# Side-chain chemistry of a nanobody against a DUF5615 protein

A surface that mixes charged and hydrophobic groups poses a double problem: a binder must cover the nonpolar atoms while compensating the polar ones for the water they lose. The site studied here, on a DUF5615 domain-containing protein from unclassified Acidobacteriota, was such a surface, largely helical, with arginines lying among isoleucines and glycines.

Target sequence: MFRLLVDHDFNERILQGVQSRAEINAVLARTVGLEDKPDAALLGWAADENRIVLSHDLQTMPGFAIARLRGGQTMPGLILVPQELRIGKAIEELTMVVLCSDQTEWRDMIIYIPL

Starting nanobody: QVQLVESGGGLVQSGDSLRLSCTASGRLSDFILVGWYRQAPGKRRELVADISDIGRTNYADSVKGRFTISRDNTKDTVYLQMNSLKPEDTAVYYCNAISLDEPDDYWGKGTQVTVSS

In silico complex, binder last:
Amino acid sequence: MFRLLVDHDFNERILQGVQSRAEINAVLARTVGLEDKPDAALLGWAADENRIVLSHDLQTMPGFAIARLRGGQTMPGLILVPQELRIGKAIEELTMVVLCSDQTEWRDMIIYIPL
Amino acid sequence: QVQLVESGGGLVQSGDSLRLSCTASGRLSDFILVGWYRQAPGKRRELVADISDIGRTNYADSVKGRFTISRDNTKDTVYLQMNSLKPEDTAVYYCNAISLDEPDDYWGKGTQVTVSS
């Protein structure tokens, strides 16, 4: 079962669509007090909780993830979905990731949807 | 273009039941996910319940055990049976449908549900 931390700006309808087709364990960043925290804190919390980060932030999140890895730290993974990607396509691609891979395959990787 | 039309809203008393219907102008089976959202004044629109094309259901914690979603593809209609209604359930209820094809996101115009004490 994939364990995700969902960034506060992520489109929840995409998340609901994936959950309707696949089993995932998702935590919303706003429910754990991360809504107003910087990206580095979000990535650190996700790593401590063994969660892949799911985000629309293609502009700044990759830089923080790369800095984390260059600093000798690890992460379970980072999945980036463009805000403009059609909801149906995002659901389809993310569902394939969840159903066709193991979460550990994504360690220390930055993944851009669609694949 | 598919349209979603809600019906069944109204004014009821606490403890009453209502059944909402959402009828699609096209084939309901073309949608991977159909469901209900609600929005009370001054609050975020929130998921109430949804049902997938394979019959998997999901409910908000606040409505579990009281609300039941179902779909009838022969009538192109999704239903929300709302039992044991509370004043906190007062909101505009919107039908939403998601398709894998374009356009992939459809909303109804909403139906008002008002629960008095």

Residues are numbered sequentially along each chain, not by an antibody scheme, and CDR1 to CDR3 are the nanobody's variable loops. All structures and binding effects were computed, and would need experiments to confirm them. Mutations were made only in the binder, each time on the best design so far.

## 1. Leu100→Asn and Asp105→His

In CDR3, Leu100 lay against target Gly88 and hydrogen-bonded through its backbone to Arg86, while Asp105 formed a salt bridge with Arg13 and touched Ile87. The mutations yielded a binder predicted to grip the target far less firmly than the starting design. No reliable pose emerged, perhaps because a hydrophobic contact and a charge pair were removed together.

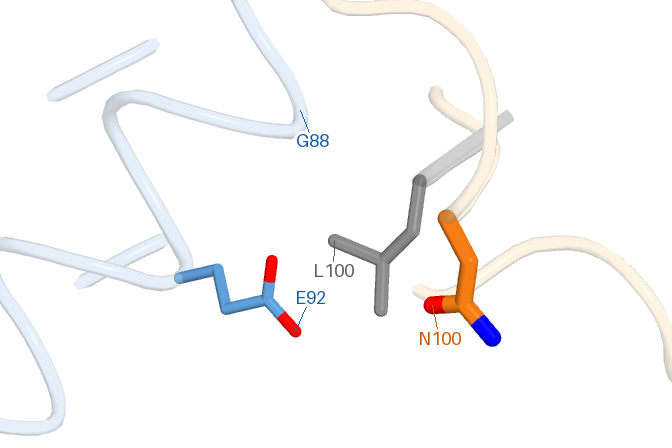
Leu100→Asn near target Gly88 and Glu92, overlaid on the earlier pose, with the old side chain gray, the new one orange and target residues blue. The close-ups each come from a single predicted structure, whose polar contacts are dashed; a bond that most other predictions lack is treated as absent in the text.

## 2. Ile32→Leu and Asn96→Leu

Ile32 in CDR1 rested on target Arg21 and Ile91, and Asn96 in CDR3 grazed Arg13. These mutations greatly hurt predicted binding, and the binder's placement became uncertain. Leucine branches differently from isoleucine and, unlike asparagine, offers arginine no side-chain hydrogen bond, so either change could have mattered.

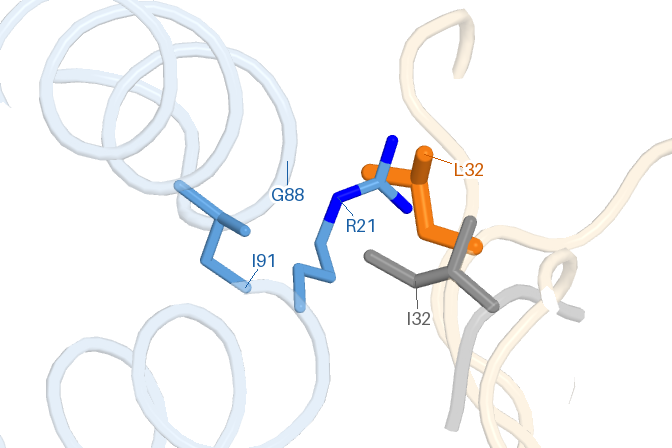
Ile32→Leu beside target Arg21, Gly88 and Ile91.

## 3. Asp53→Val and Ile98→Leu

Asp53 in CDR2 formed a salt bridge with target Arg21, and Ile98 in CDR3 contacted Arg13 and Ile87. The variant's predicted affinity was far lower than that of the best design so far. Its pose was unresolved; valine could not have kept the salt bridge, although altered packing at position 98 may also have contributed.

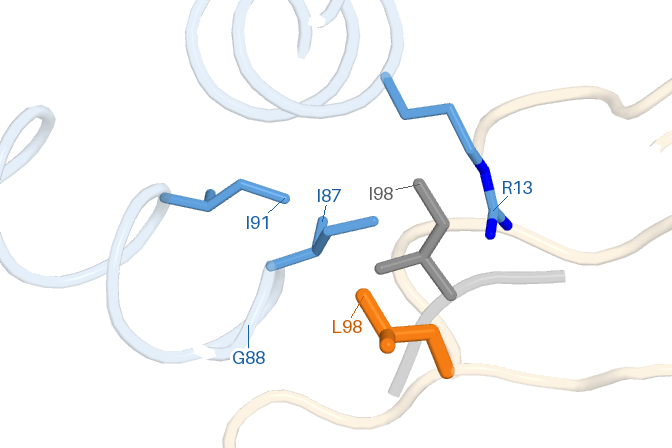
Ile98→Leu among target Arg13, Ile87, Gly88 and Ile91.

## 4. Asp53→Trp and Asn58→Gln

Asp53 paired with target Arg21, while Asn58, also in CDR2, hydrogen-bonded to Gln16. After these mutations, the binder was predicted to hold on much more loosely, with no dependable pose. Glutamine retained an amide, so exchanging a small acid for bulky tryptophan was the more obvious suspect.

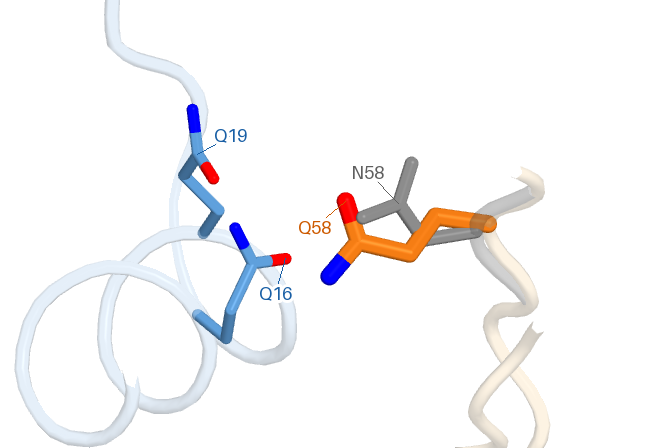
Asn58→Gln near target Gln16 and Gln19, overlaid on the earlier pose.

## 5. Ile54→Val and Asp101→Glu

Ile54 in CDR2 only brushed target Ser20, as Asp101 in CDR3 did Arg86. Relative to the best design so far, the mutations strengthened the predicted association, and both were carried forward. Val54 made no persistent contact, Glu101 remained marginal to Arg86, and binder Asp104 gained packing against Gly88. These small changes did not clearly explain the gain.

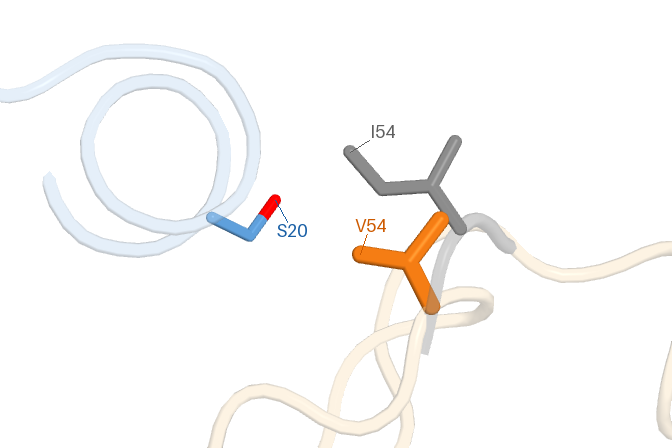
Ile54→Val beside target Ser20.

## 6. Arg56→Glu and Asp104→Asn

Arg56 in CDR2 hydrogen-bonded to the backbone of target Gln19. Asp104 in CDR3 lay along Arg86, Ile87 and Gly88, forming a salt bridge with the first and hydrogen bonds to the backbone of the others. When the mutations were introduced, predicted binding declined sharply and no pose could be trusted. Backbone NH groups at the start of a helix, as here, suit a carboxylate, which neutral asparagine may have imitated poorly. The charge reversal at position 56 was another possible cause.

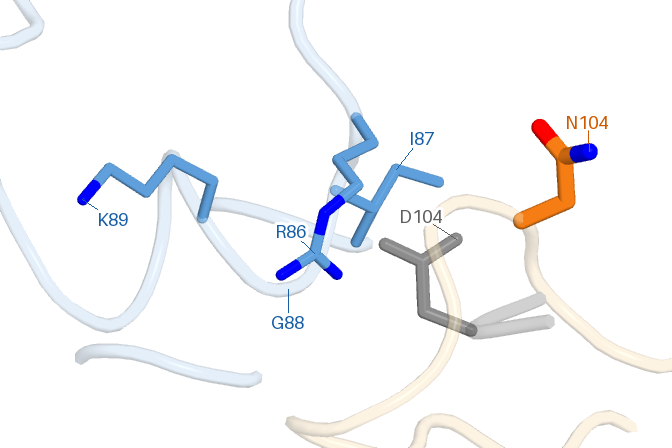
Asp104→Asn beside target Arg86, Ile87, Gly88 and Lys89, overlaid on the earlier pose.

## 7. Glu102→Lys and Asp105→Ser

In CDR3, Glu102 formed a salt bridge with target Arg86, as Asp105 did with Arg13. The mutations gave a binder with a far weaker predicted grip and no settled position. Both acids were gone, and lysine would probably have been repelled by Arg86.

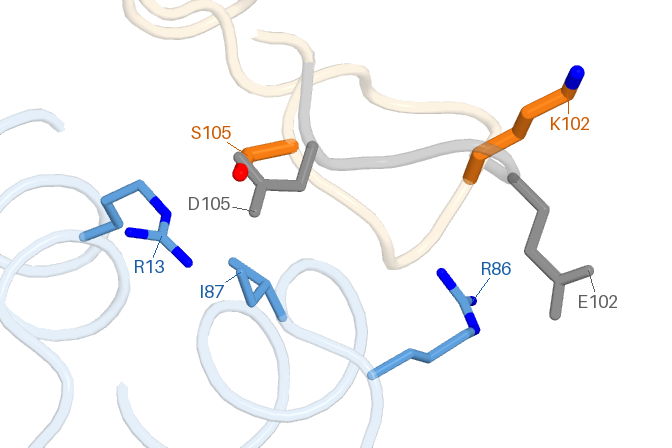
Glu102→Lys and Asp105→Ser near target Arg13, Arg86 and Ile87, overlaid on the earlier pose.

## 8. Ser99→Thr and Leu100→Ile

Ser99 in CDR3 skimmed target Gly88, and Leu100 by now reached Ile91 as well as Gly88. The pair was very damaging to predicted binding, leaving the pose in doubt. Both new residues branch next to the backbone, which may have distorted the loop despite their conservative chemistry.

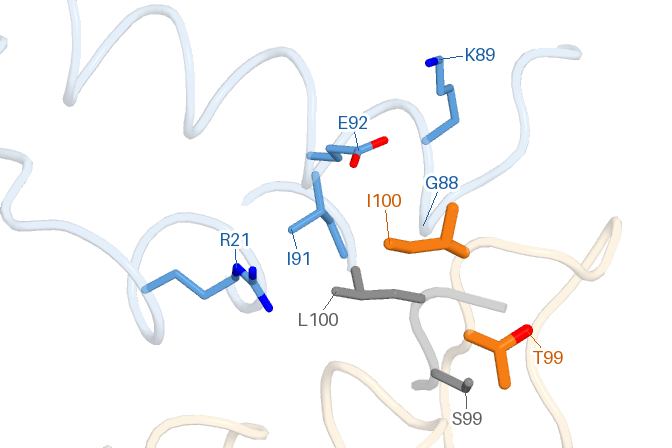
Ser99→Thr and Leu100→Ile near target Arg21, Gly88, Ile91 and Glu92.

## 9. Leu33→Phe and Asp53→Glu

Leu33 in CDR1 sat against target Gln16, and Asp53 paired with Arg21. Computed affinity was much lower than for the best design so far, and no convincing complex formed. Because glutamate preserved the charge, the loss might have reflected its extra length or crowding by phenylalanine.

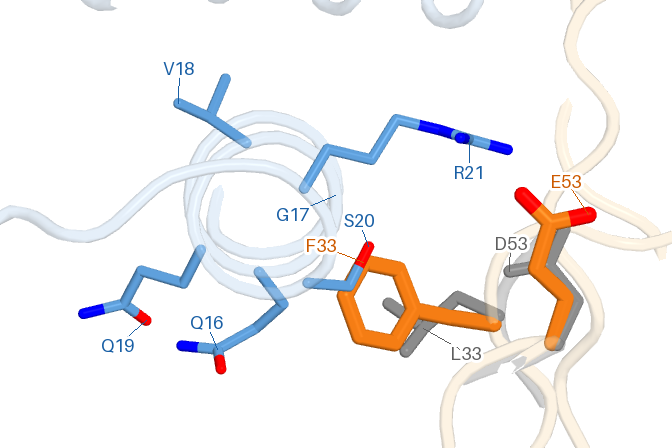
Leu33→Phe and Asp53→Glu along target Gln16 to Arg21, overlaid on the earlier pose.

## 10. Asn96→Gln and Ser99→His

Asn96 now lay against target Arg13, while Ser99 was at the edge of Gly88. After the mutations, the modelled hold on the target was far looser and the orientation unclear. Both side chains grew, suggesting limited room, although the contacts did not establish this.

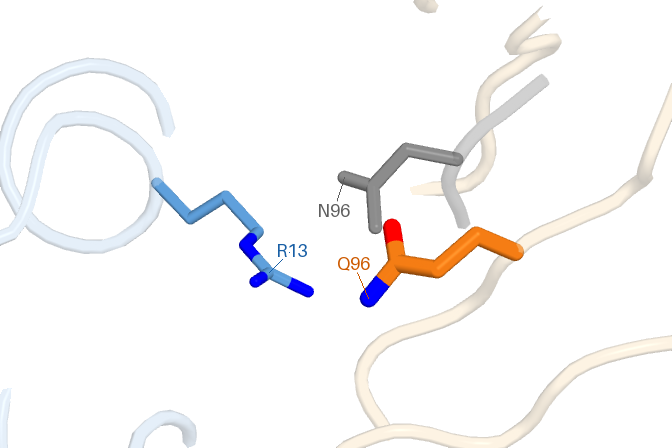
Asn96→Gln beside target Arg13.

## 11. Leu100→Phe and Asp104→Gly

Leu100 covered target Gly88 and Ile91, and Asp104 engaged Arg86 and the adjoining backbone. These mutations greatly weakened the predicted association, and the binder could not be placed reliably. Glycine removed the carboxylate outright, while phenylalanine may have fitted poorly in leucine's place.

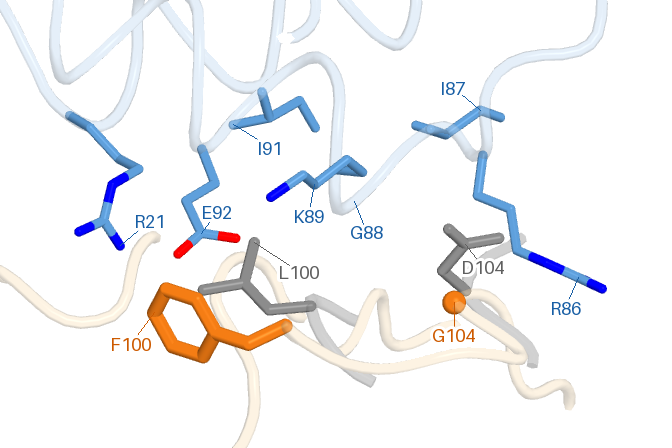
Leu100→Phe and Asp104→Gly near target Arg21, Arg86 to Lys89, and Ile91.

## 12. Ile32→Trp and Ser52→Asn

Ile32 contacted target Arg21 and Ile91, and Ser52 in CDR2 lightly touched Ser20. With these mutations, predicted binding fell steeply and the pose was undetermined. Taken with the earlier leucine variant, this hinted that position 32 needed isoleucine's particular shape, though neither change was tested alone.

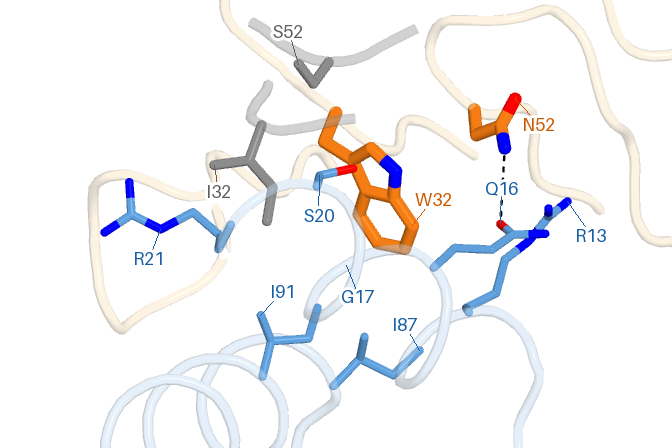
Ile32→Trp and Ser52→Asn near target Gly17, Ser20, Arg21 and Ile91.

## 13. Arg56→Tyr and Asp104→Tyr

Arg56 bonded to the target backbone at Gln19, and Asp104 to that at Ile87 and Gly88. The double mutation produced a binder expected to grip far less firmly, without a credible pose. A neutral aromatic ring was probably ill suited to replace a compact acid beside Arg86.

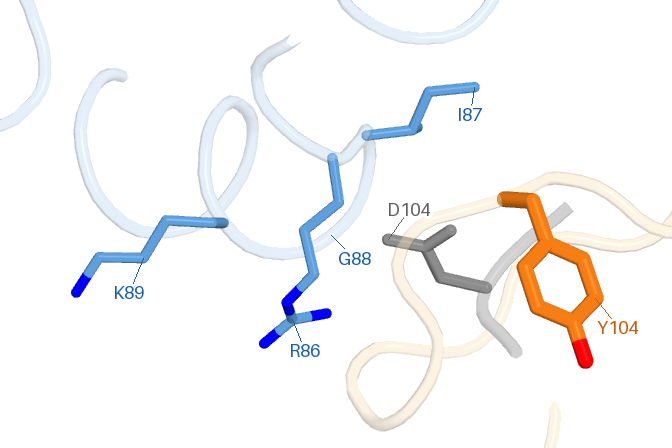
Asp104→Tyr beside target Arg86 to Lys89, overlaid on the earlier pose.

## 14. Asp53→Glu and Leu100→Gln

Asp53 countered the charge of target Arg21, and Leu100 supplied nonpolar contact with Gly88 and Ile91. These mutations severely impaired predicted binding, and the complex was poorly defined. Glutamine would have set a polar group against a hydrophobic patch, but Asp53→Glu had also featured in an earlier loss and could have been responsible.

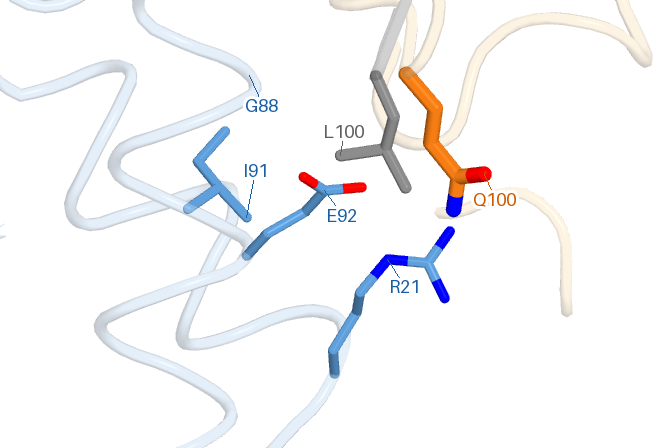
Leu100→Gln near target Arg21, Gly88, Ile91 and Glu92, overlaid on the earlier pose.

## 15. Ile98→Met and Asp105→Asn

Ile98 and Asp105 both touched target Arg13 and Ile87, with the aspartate providing a salt bridge to Arg13. The variant's predicted affinity was far lower, and its binding mode unresolved. Like histidine and serine before it, asparagine removed the negative charge at position 105, while flexible methionine may have packed less snugly.

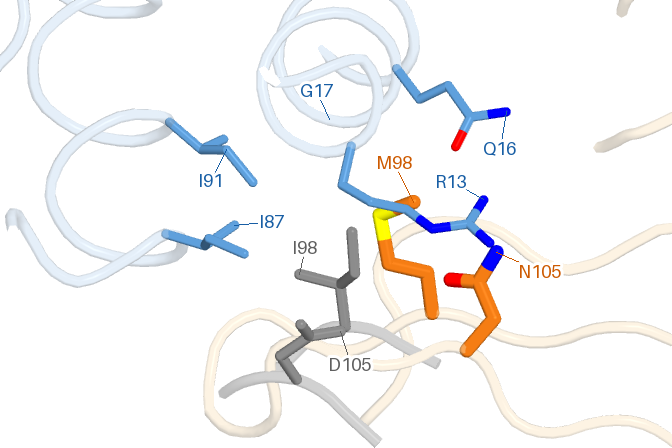
Ile98→Met and Asp105→Asn near target Arg13, Gly17, Ile87 and Ile91.

## 16. Ser52→Pro and Asp104→Ser

Ser52 made only glancing contact with target Ser20, whereas Asp104 was closely engaged with Arg86 to Gly88. After the mutations, the binder was predicted to hold on more loosely than the best design so far, although the drop was less severe than the earlier ones. The pose was again uncertain. Serine could still hydrogen-bond but lacked the charge, and proline may have strained CDR2.

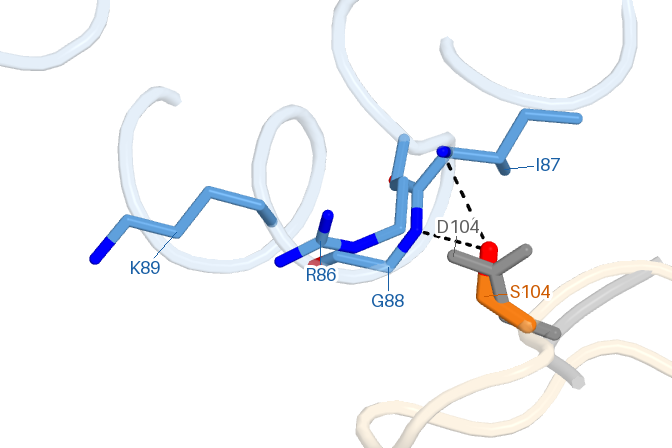
Asp104→Ser beside target Arg86 to Lys89.

## 17. Ser52→Tyr and Leu100→Val

Ser52 bordered target Ser20, and Leu100 spanned Gly88 and Ile91. The mutations substantially weakened the predicted association and left no clear pose. Tyrosine may have been too large and valine too short. Polar, aromatic and other aliphatic replacements for Leu100 had now all accompanied losses, suggesting a need for its shape as well as its hydrophobicity.

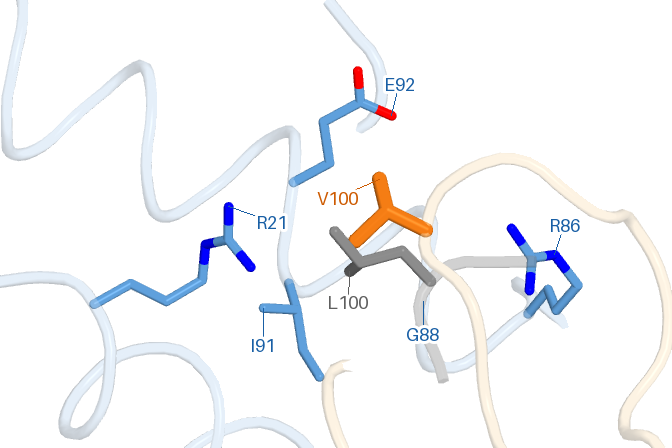
Leu100→Val near target Arg21, Arg86, Gly88 and Ile91.

## 18. Val54→Ala and Asn58→Leu

Val54 had no lasting contact with the target, and Asn58 hydrogen-bonded to Gln16. When these mutations were introduced, predicted binding improved greatly, and both were carried forward.

The binder shifted, bringing Ala54 against target Ser20 and Leu58 against Glu12. Binder Ile32 gained contact with Gly17 and Leu33 with Arg13, while framework Tyr37 formed a hydrogen bond to Arg13. Framework Arg44 no longer lay near the like charge of target Arg30. The shift cost the contact of Leu47 with Gln16 and the bond from Arg56 to the Gln19 backbone. A smaller residue at 54 and a nonpolar one at 58 may together have let the binder settle better on the helix, but their contributions could not be separated.

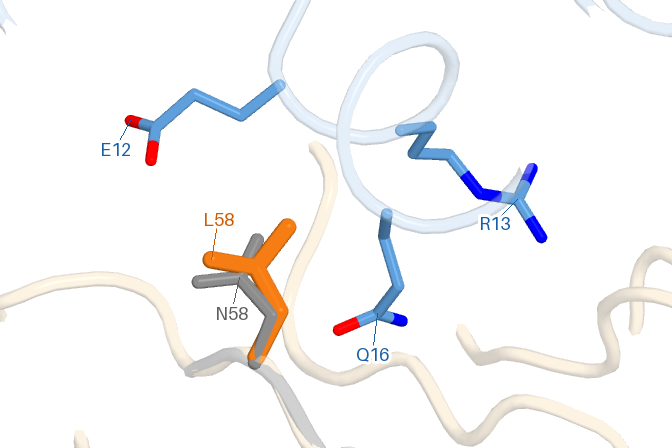
Asn58→Leu near target Glu12, Arg13 and Gln16, with the old binder overlaid on the new pose.

## 19. Arg56→Leu and Pro103→Leu

Arg56 now lay against target Gln16 and Gln19 and hydrogen-bonded to the latter, while Pro103 in CDR3 made no consistent contact. The mutations yielded a binder predicted to grip less firmly than the best design so far.

Leu56 still touched Gln19, and the backbones of Leu56 and Leu103 bonded to Gln16 and Arg86, respectively. Binder Leu58 gained contact with Arg13, but Asp50 traded its hydrogen bond to Gln16 for simple packing, and Lys64 came near the like charge of target Arg30. Lost side-chain hydrogen bonds, this repulsion or a loop loosened by removing proline may have outweighed the gains.

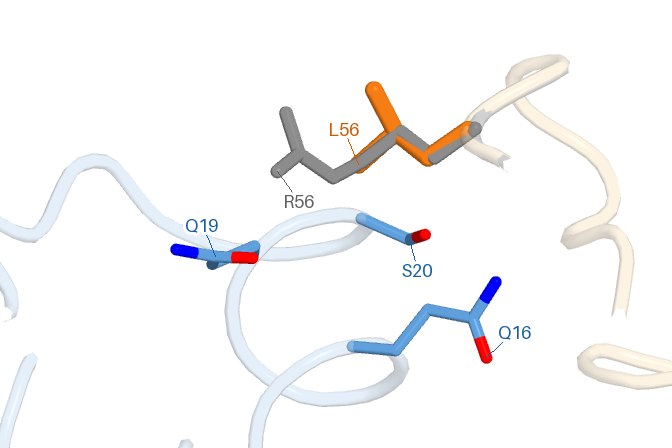
Arg56→Leu beside target Gln16, Gln19 and Ser20.

## What the predictions favored

Design 18 was the best overall, with a confidently modelled interface and far stronger predicted binding than the starting nanobody. It carried Ile54→Ala, Asn58→Leu and Asp101→Glu.

Final sequence: QVQLVESGGGLVQSGDSLRLSCTASGRLSDFILVGWYRQAPGKRRELVADISDAGRTLYADSVKGRFTISRDNTKDTVYLQMNSLKPEDTAVYYCNAISLEEPDDYWGKGTQVTVSS

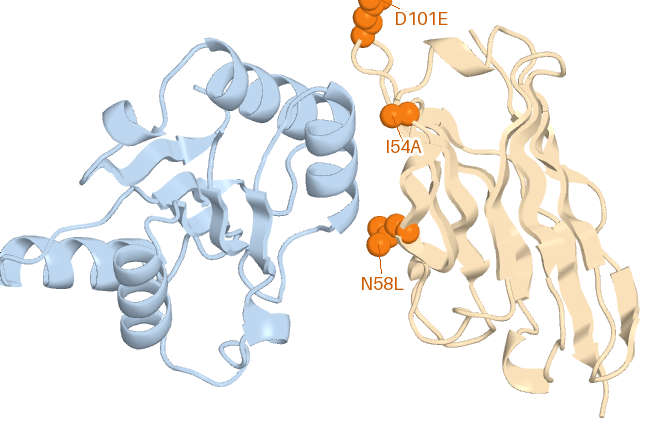
The final complex, with the target pale blue, the binder pale orange and side chains that differ from the start as orange spheres.

Because mutations always came in pairs, preferences at single positions remained inferences. The predictions favored acids opposite the target's arginines: binder Asp50 at Arg13, Asp53 at Arg21 and Glu102 at Arg86. Asp104 and Asp105 also appeared worth keeping, although in the final pose the former only packed against Arg86 and the latter was no longer among the contacts. Hydrogen bonds came from binder Tyr37 and Asn96 to Arg13, Asp50 to Gln16, Arg56 to Gln19 and Ser52 to Ser20.

Among these polar contacts, the predictions favored closely fitted aliphatic side chains: binder Ile32 and Leu100 on target Ile91, Ile98 on Ile87, and Leu33 on Arg13 and Gln16. In CDR2 they favored a small residue at 54, facing Ser20, together with leucine at 58, facing Glu12. They argued against neutralizing the interface acids, bringing positive charge near the target's arginines, adding aromatic bulk, or reshaping the central hydrophobic residues, even conservatively.